Designing a minibinder against a bacterial FAS1-like dehydratase domain

The target is a bacterial protein containing a FAS1-like dehydratase domain. Its site combines an exposed strand edge with neighboring helices and loops. All structures and outcomes here are computed, and no experiment backs them.

Target sequence: MNDDIPDAAFKLIGVEKRREYLVTKKDIRRFAQAIGDPNPLYYDEEYAKGTRFKSIVAPPLFGQAFGFEDVPPEQLQLDGSPIEAAIPIPARKLVGGGSVFENFIRFKPGDKIIVQSKITDIYTKQGKRGRLYFIVHETCFYKQMNELAAREVTTFIKRR

Starting binder, 64 residues: MDFDAEVRVIQKGDGYRFEIRFKKPVEFPIPHLRPIGDDEVEVIFLDSFGEAVRVVDAPIEKED

A model of the two together, with the target as the first chain:
Amino acid sequence: MNDDIPDAAFKLIGVEKRREYLVTKKDIRRFAQAIGDPNPLYYDEEYAKGTRFKSIVAPPLFGQAFGFEDVPPEQLQLDGSPIEAAIPIPARKLVGGGSVFENFIRFKPGDKIIVQSKITDIYTKQGKRGRLYFIVHETCFYKQMNELAAREVTTFIKRR
Amino acid sequence: MDFDAEVRVIQKGDGYRFEIRFKKPVEFPIPHLRPIGDDEVEVIFLDSFGEAVRVVDAPIEKED
């Protein structure tokens, strides 16, 4: 019989989005400041030269700073959620269910990153206050096109 | 923001695998890792205003 998930939403599964980002010392510093991490690895180039990395490197979850596409406010959901999670299903509130973050290679200033994301799955479960819609979103971060530096898989949950 | 999360942090060479599952759905906490010595990380969750709403310590598991 008819699924609870509209065909328009199913058509989004597997659709890849791609963009580029240039890693800078300024962005690394600001990210470290925002998370309250004073580790000199993120700020002090001379200190960083003495580490096994031989340079400043970004914090492990730095991909979060540029993993979603910037969009005008009118394209965001009513709750301020990112456009990648804006899917045509009958539910308005968006919350997080969980994530897996993998950092294989640390980002360094000067790295040109290809950010490639897609929705990999959409499914439903019956919740206490109505149907819950689960959206699985994958973002891969490549330093050259074939070198996977990081991956993030996040499960978003939409509900009434 | 009050929430419970199950976290696992596994070190793989110079990198990390971080797994988080919220016991209840939550509004977009942004997780960050701040290593504490060799065998623990501080997992910091930020709200949309950049304020820390939860801080937990988690052991670092080593991948052999």

The binder's second strand initially pairs with the target's Gly97 to Asn103, while its third strand lies against the target's Ile35, Leu61 and Gln64. Each variant is built on the working design, the best so far, and replaces it only if predicted to be better. Substitutions always refer to the binder.

1. How would D14E and F18R change engagement with the target? They are predicted to weaken it. The binder's loop residue Asp14 forms a salt bridge with target Arg52, and its strand residue Phe18 rests on target Leu61 and Phe101. The variant has no reliable pose, so new contacts are unknown, but arginine plausibly suits that greasy patch poorly.

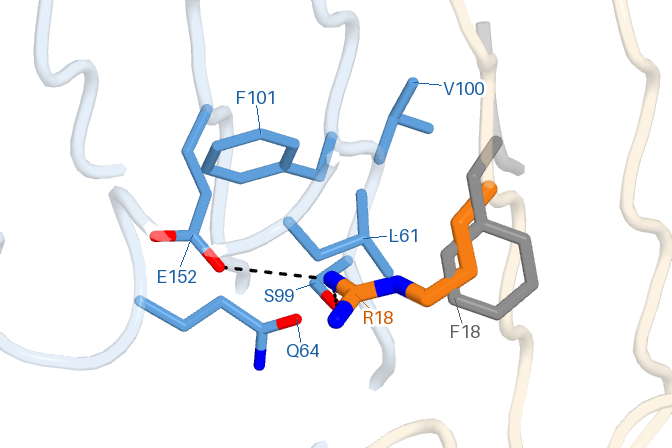
F18R near target Leu61 and Phe101, with the old side chain gray, the new one orange and target residues blue. These views use one predicted model apiece and draw its polar contacts as dashes; some don't hold up in repeat predictions, and the text doesn't count them.

2. With Y16W, I30T and H32T, is binding tightened or loosened? Seemingly neither, in the prediction. In the binder's second strand, Trp16 keeps tyrosine's contact with target Pro60 and backbone bond to Asn103. In the third, Thr30 gives up only a faint touch on target Gln64, and Thr32 retains Ile35 while losing Phe31. These side chains appear to have some latitude.

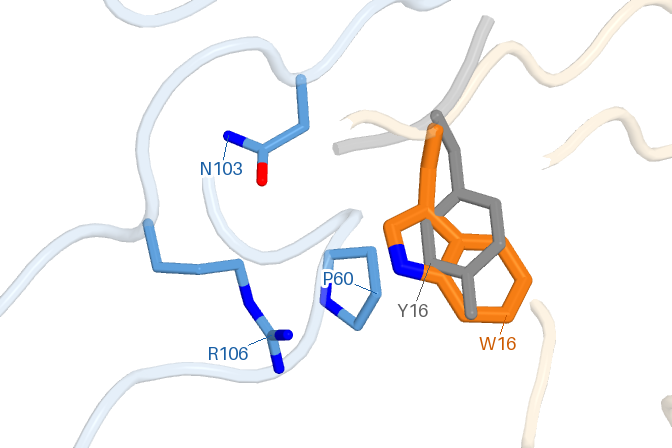
Y16W with target Pro60, Asn103 and Arg106.

3. Would swapping the working design for the F18L, F28L variant improve predicted binding? Yes, greatly, and it becomes the working design. Binder Leu18 loses target Leu61 but keeps its packing and backbone bond with Phe101, which binder Ile20 now also contacts. Loop position 28 shifts from target Ser81 and Leu94 to Gly96 and Phe156. Leucines may fit more snugly than rings, though neither substitution can be credited alone.

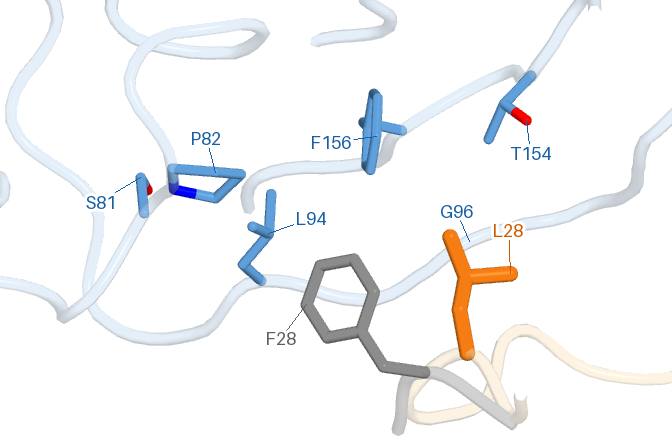
F28L among target Ser81, Leu94, Gly96 and Phe156.

4. How would D14P and L18E change engagement? They are expected to weaken it sharply, leaving no trustworthy pose. Proline removes the binder's charge partner for target Arg52, and glutamate replaces the leucine against target Phe101. Both charges tried at position 18 accompany an uncertain pose, suggesting a need for hydrophobicity, although position 14 also changes each time.

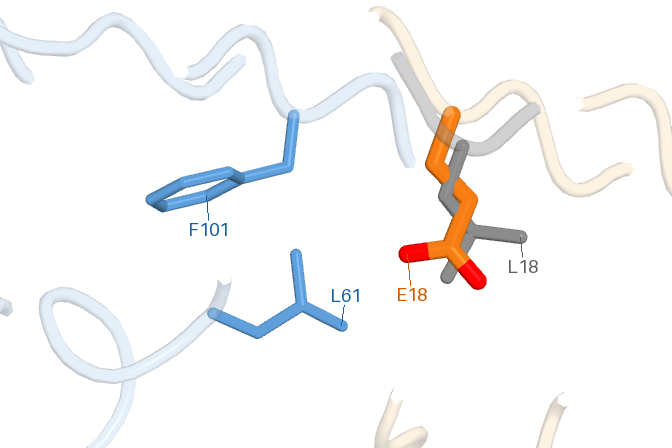
L18E beside target Leu61 and Phe101.

5. With V26M, L28N and L46M, is binding tightened or loosened? Loosened, by the look of the model. The binder's loop loses its backbone bond from position 26 to target Gly96, and polar Asn28 only grazes target Thr154 and Phe156. On the fourth strand, Met46 merely brushes target Ile35, where leucine sat firmly. Any of these losses could matter.

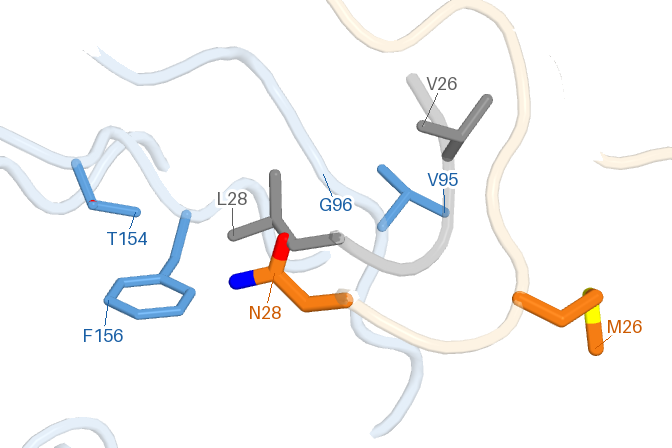
L28N and V26M with target Val95, Gly96, Thr154 and Phe156.

6. Would the D14F, H32Y, L33M variant improve on the working design? No, it is a predicted setback. Binder Phe14 still touches target Arg52 but cannot form a salt bridge. Tyr32 keeps target Ile35, while Met33 holds target Pro60 and lets go of Leu61. The lost charge pairing and thinner packing are both plausible causes.

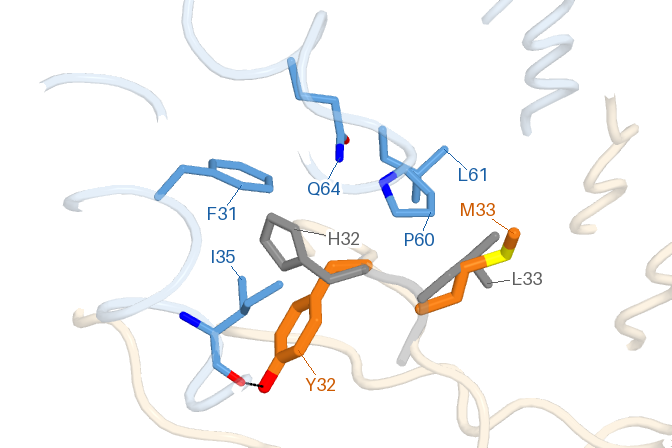
H32Y and L33M near target Ile35, Pro60 and Leu61.

7. How would L28T and L33Y change engagement? The prediction is that they weaken it. Binder Thr28, shorter and more polar than leucine, loses target Phe156 and scarcely reaches Gly96. Tyr33 preserves contact with target Pro60 and Leu61, although binder Tyr16 slips off Pro60 and Asp14 off target Phe53. Poorer filling at 28 or bulk at 33 may be responsible.

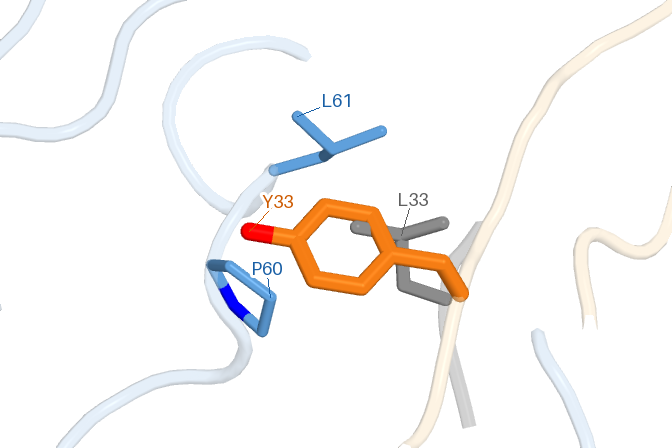
L33Y against target Pro60 and Leu61.

8. With R21Q and L46F, is binding tightened or loosened? Tightened, according to the model, so both are carried forward. In the binder's pairing strand, Arg21 hardly meets the target, whereas Gln21 hydrogen-bonds to the backbone of target Gly97. Phe46 keeps leucine's contact with target Ile35. An amide suits exposed backbone, but the larger ring may contribute too.

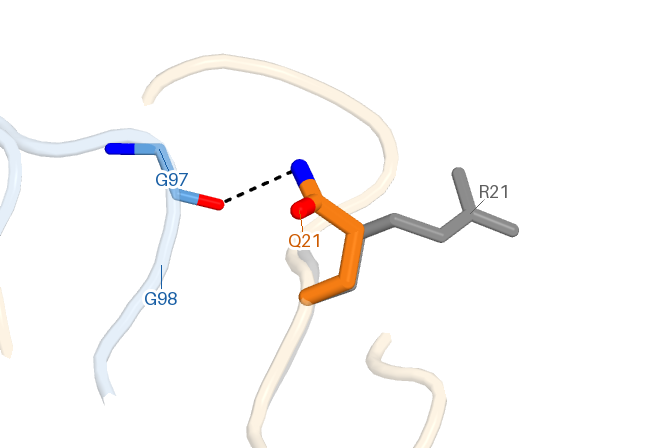
R21Q alongside target Gly97 and Gly98.

9. Would adopting F22Y and L28I improve predicted binding? No, it is a step back. Binder Tyr22 lies over target Gly97 and Gly98 just as phenylalanine does, with the same backbone bond. Ile28 retains target Gly96 and Phe156 and adds Val95. The contacts do not explain the decline.

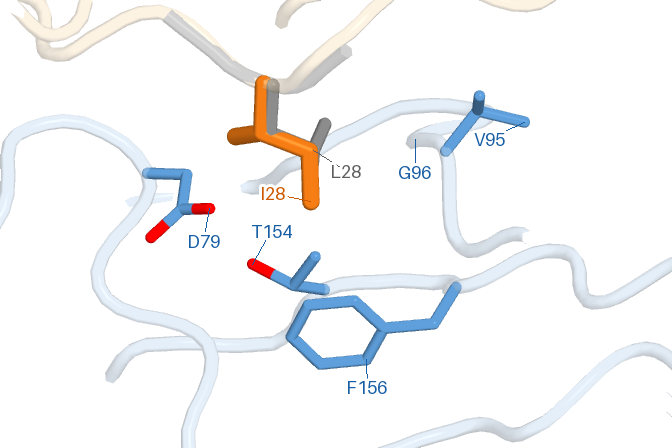
L28I with target Val95, Gly96, Thr154 and Phe156.

10. How would P31G and R34K change engagement? They weaken it greatly in the model. Binder Pro31, in the third strand, nestles among target Leu61, Gln64 and Phe101 and bonds to Gln64 through its backbone; glycine makes only glancing contact. Lys34 keeps arginine's bond to target Gly36 and adds packing. The space left by proline is the likelier culprit.

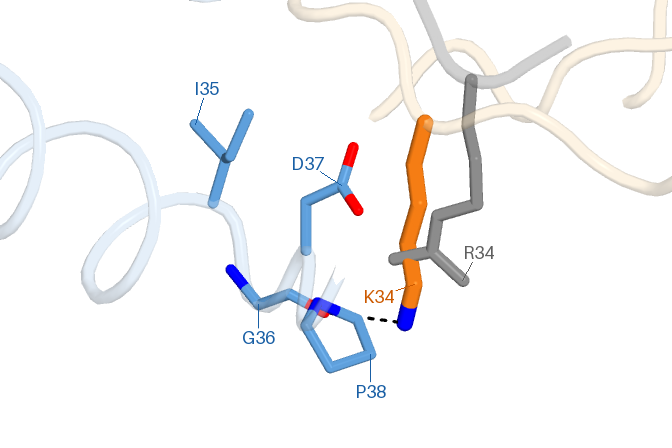
R34K near target Ile35, Gly36, Asp37 and Pro38.

11. With Y16Q, L28Y and I30N, is binding tightened or loosened? Much loosened, by prediction. Binder Gln16 keeps the backbone bond to target Asn103 but loses Pro60, which an aromatic ring covered. Tyr28 leaves target Phe156 and only skims Leu94 and Gly96, perhaps being too bulky. Asn30 stays as marginal at target Gln64 as isoleucine.

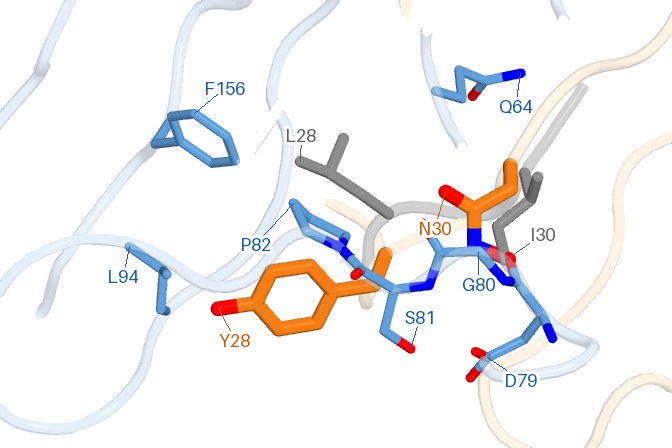
L28Y and I30N with target Gln64, Leu94 and Phe156.

12. Would switching to the D14N, P31E variant improve matters? No, the computed setback is large. Neutral Asn14 on the binder loses the salt bridge to target Arg52. Glu31 retains the backbone bond to target Gln64 and contact with Phe101, but no longer packs against Leu61 or Gln64. A charge is probably costly in this largely nonpolar spot.

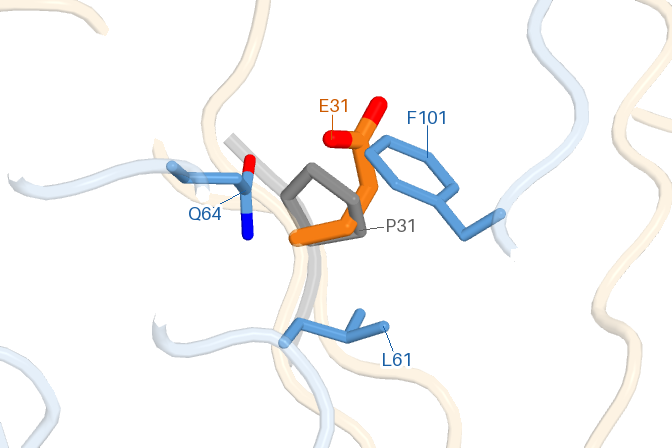
P31E among target Leu61, Gln64 and Phe101.

13. How would I20V and L28P change engagement? They leave predicted engagement about level, so the working design stays. Binder Val20 preserves the backbone bond to target Ser99 and contact with Phe101. Pro28 trades target Gly96 for Val95 while holding Phe156. Both remain compact and nonpolar, which may explain the tolerance.

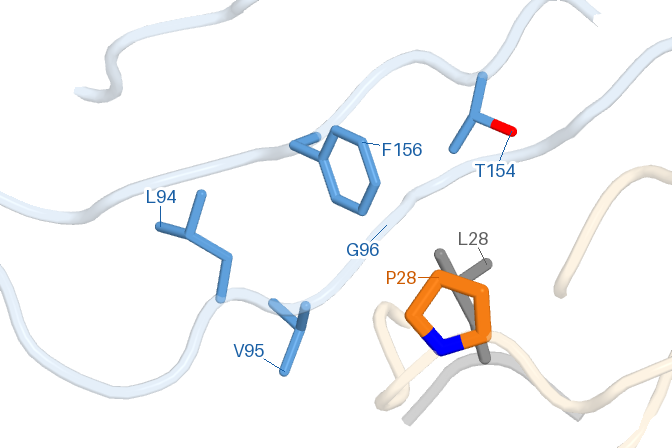
L28P with target Val95, Gly96 and Phe156.

14. With R17L and P31L, is binding tightened or loosened? Seemingly neither, as modelled. Binder Leu17 still lies on target Val100 and Glu102, losing the salt bridge to Glu102 but also a possible repulsion from target Arg151. Leu31 keeps the same contacts that glutamate did, yet this variant holds its ground, hinting that hydrophobicity matters at 31.

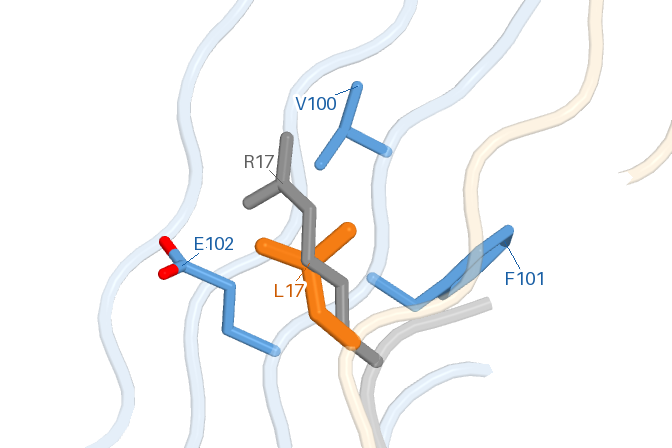
R17L beside target Val100, Phe101 and Glu102.

15. Would trading the working design for the I30S, F46T variant improve predicted binding? No, it loses ground. Binder Ser30 touches target Gln64 as lightly as isoleucine does, but Thr46 no longer reaches target Ile35. Binder His32 also loses a hydrogen bond to target Asp37. Position 46 probably needs a sizeable hydrophobic side chain.

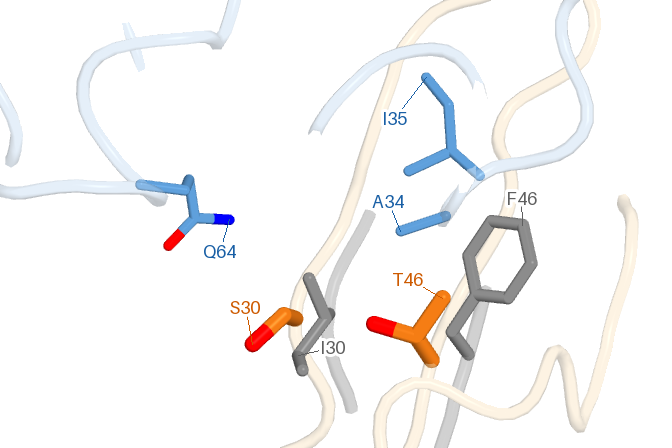
F46T and I30S with target Ala34, Ile35 and Gln64.

16. How would F22Y, L33I and F49K change engagement? They are predicted to strengthen it, giving a new working design. Binder Tyr22 again matches phenylalanine's contacts, Ile33 keeps target Leu61 but drops Pro60, and loop position 49 has no lasting target contact before or after. Elsewhere, binder Glu27 gains target Lys93 and Leu28 gains Thr154. The benefit may be indirect and cannot be assigned to one substitution.

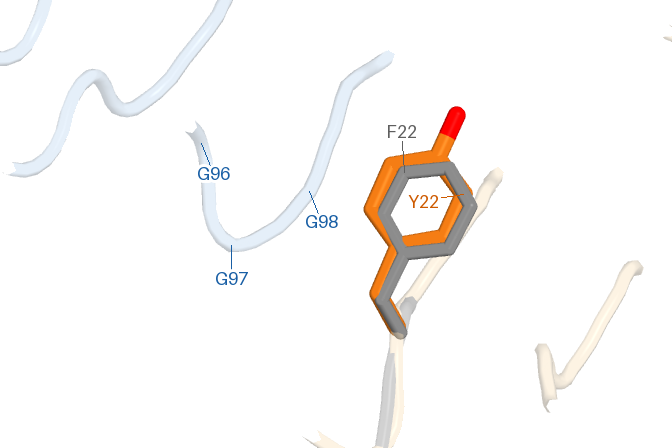
F22Y over target Gly96, Gly97 and Gly98.

17. With I20P and L28V, is binding tightened or loosened? Severely loosened, the model suggests. Binder Pro20 has no amide hydrogen to donate, and its backbone bond to target Ser99 disappears, as does that from binder Tyr22 to target Gly97. Shorter Val28 keeps target Val95 and Phe156 but loses Gly96, Thr154 and the backbone bond to Leu94. The strand pairing appears to be coming undone.

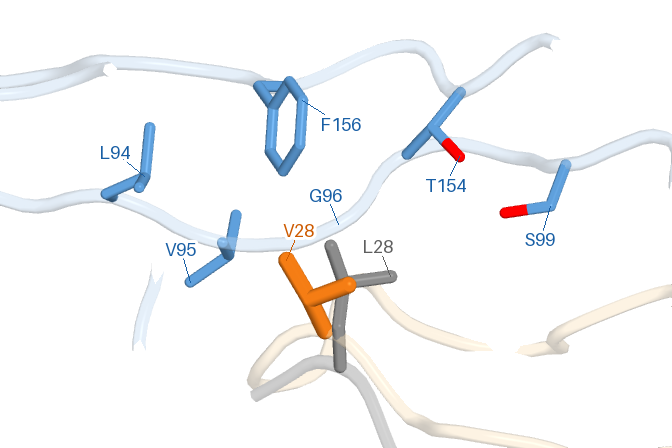
L28V with target Leu94, Val95, Gly96, Thr154 and Phe156.

18. Would replacing the working design with the Y16W, E27P, I30T variant improve predicted binding? No, it falls behind. Binder Trp16 adds packing on target Leu61 and Asn103, and Thr30 stays peripheral. Pro27 removes the salt bridge to target Lys93, and neighboring Leu28 loses its backbone bond to target Leu94. Since Y16W and I30T appeared in a neutral variant earlier, E27P is the main suspect.

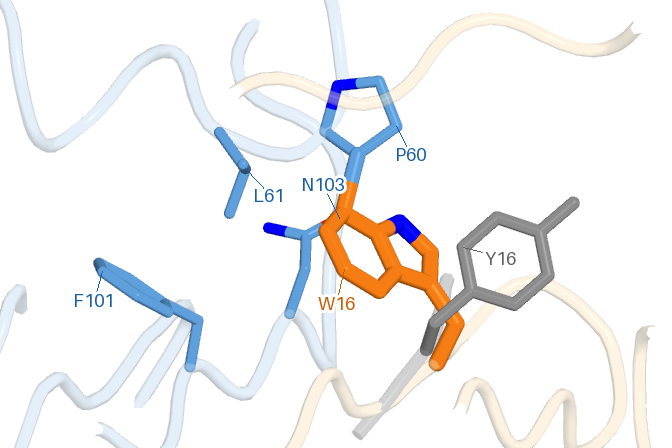
Y16W with target Pro60, Leu61, Phe101 and Asn103.

The best design is variant 16, which carries F18L, R21Q, Y22 in place of Phe22, F28L, L33I, L46F and F49K. It is predicted to bind far better than the start, with a confidently modelled interface.

Final sequence: MDFDAEVRVIQKGDGYRLEIQYKKPVELPIPHIRPIGDDEVEVIFFDSKGEAVRVVDAPIEKED

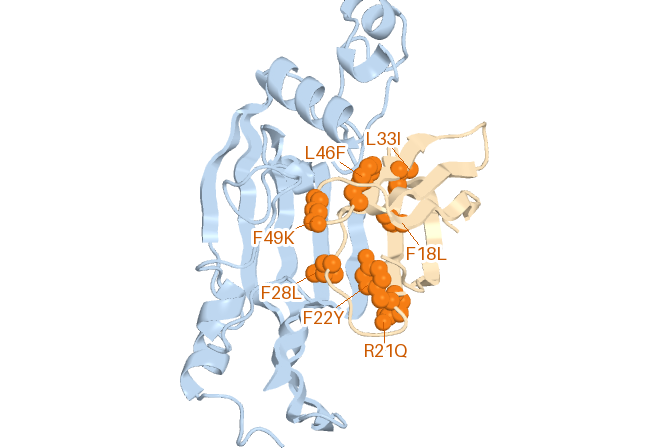
The final complex, with the target pale blue, the binder pale orange and side chains that differ from the start as orange spheres.

The predictions favor a binder that pairs with the target's strand edge, through backbone bonds from positions 16, 18, 20 and 22, continued by loop positions 26 and 28. Around this they favor nonpolar side chains: an aromatic at 16 for target Pro60, leucine at 18 and isoleucine or valine at 20 for Phe101, and leucine at 28 for Gly96 and Phe156. Proline or leucine at 31 and isoleucine at 33 suit the patch around target Leu61 and Phe101, and phenylalanine at 46 covers target Ile35. The favored polar pairs are binder Asp14 with target Arg52, Gln21 with the target's Gly97 backbone, and Glu27 with target Lys93.

Because substitutions came in groups, the cautions are inferences. The predictions disfavor charges at 18 or 31, glycine at 31, proline at 20 or 27, polar or aromatic residues at 28, a small polar residue at 46, and the loss of Asp14.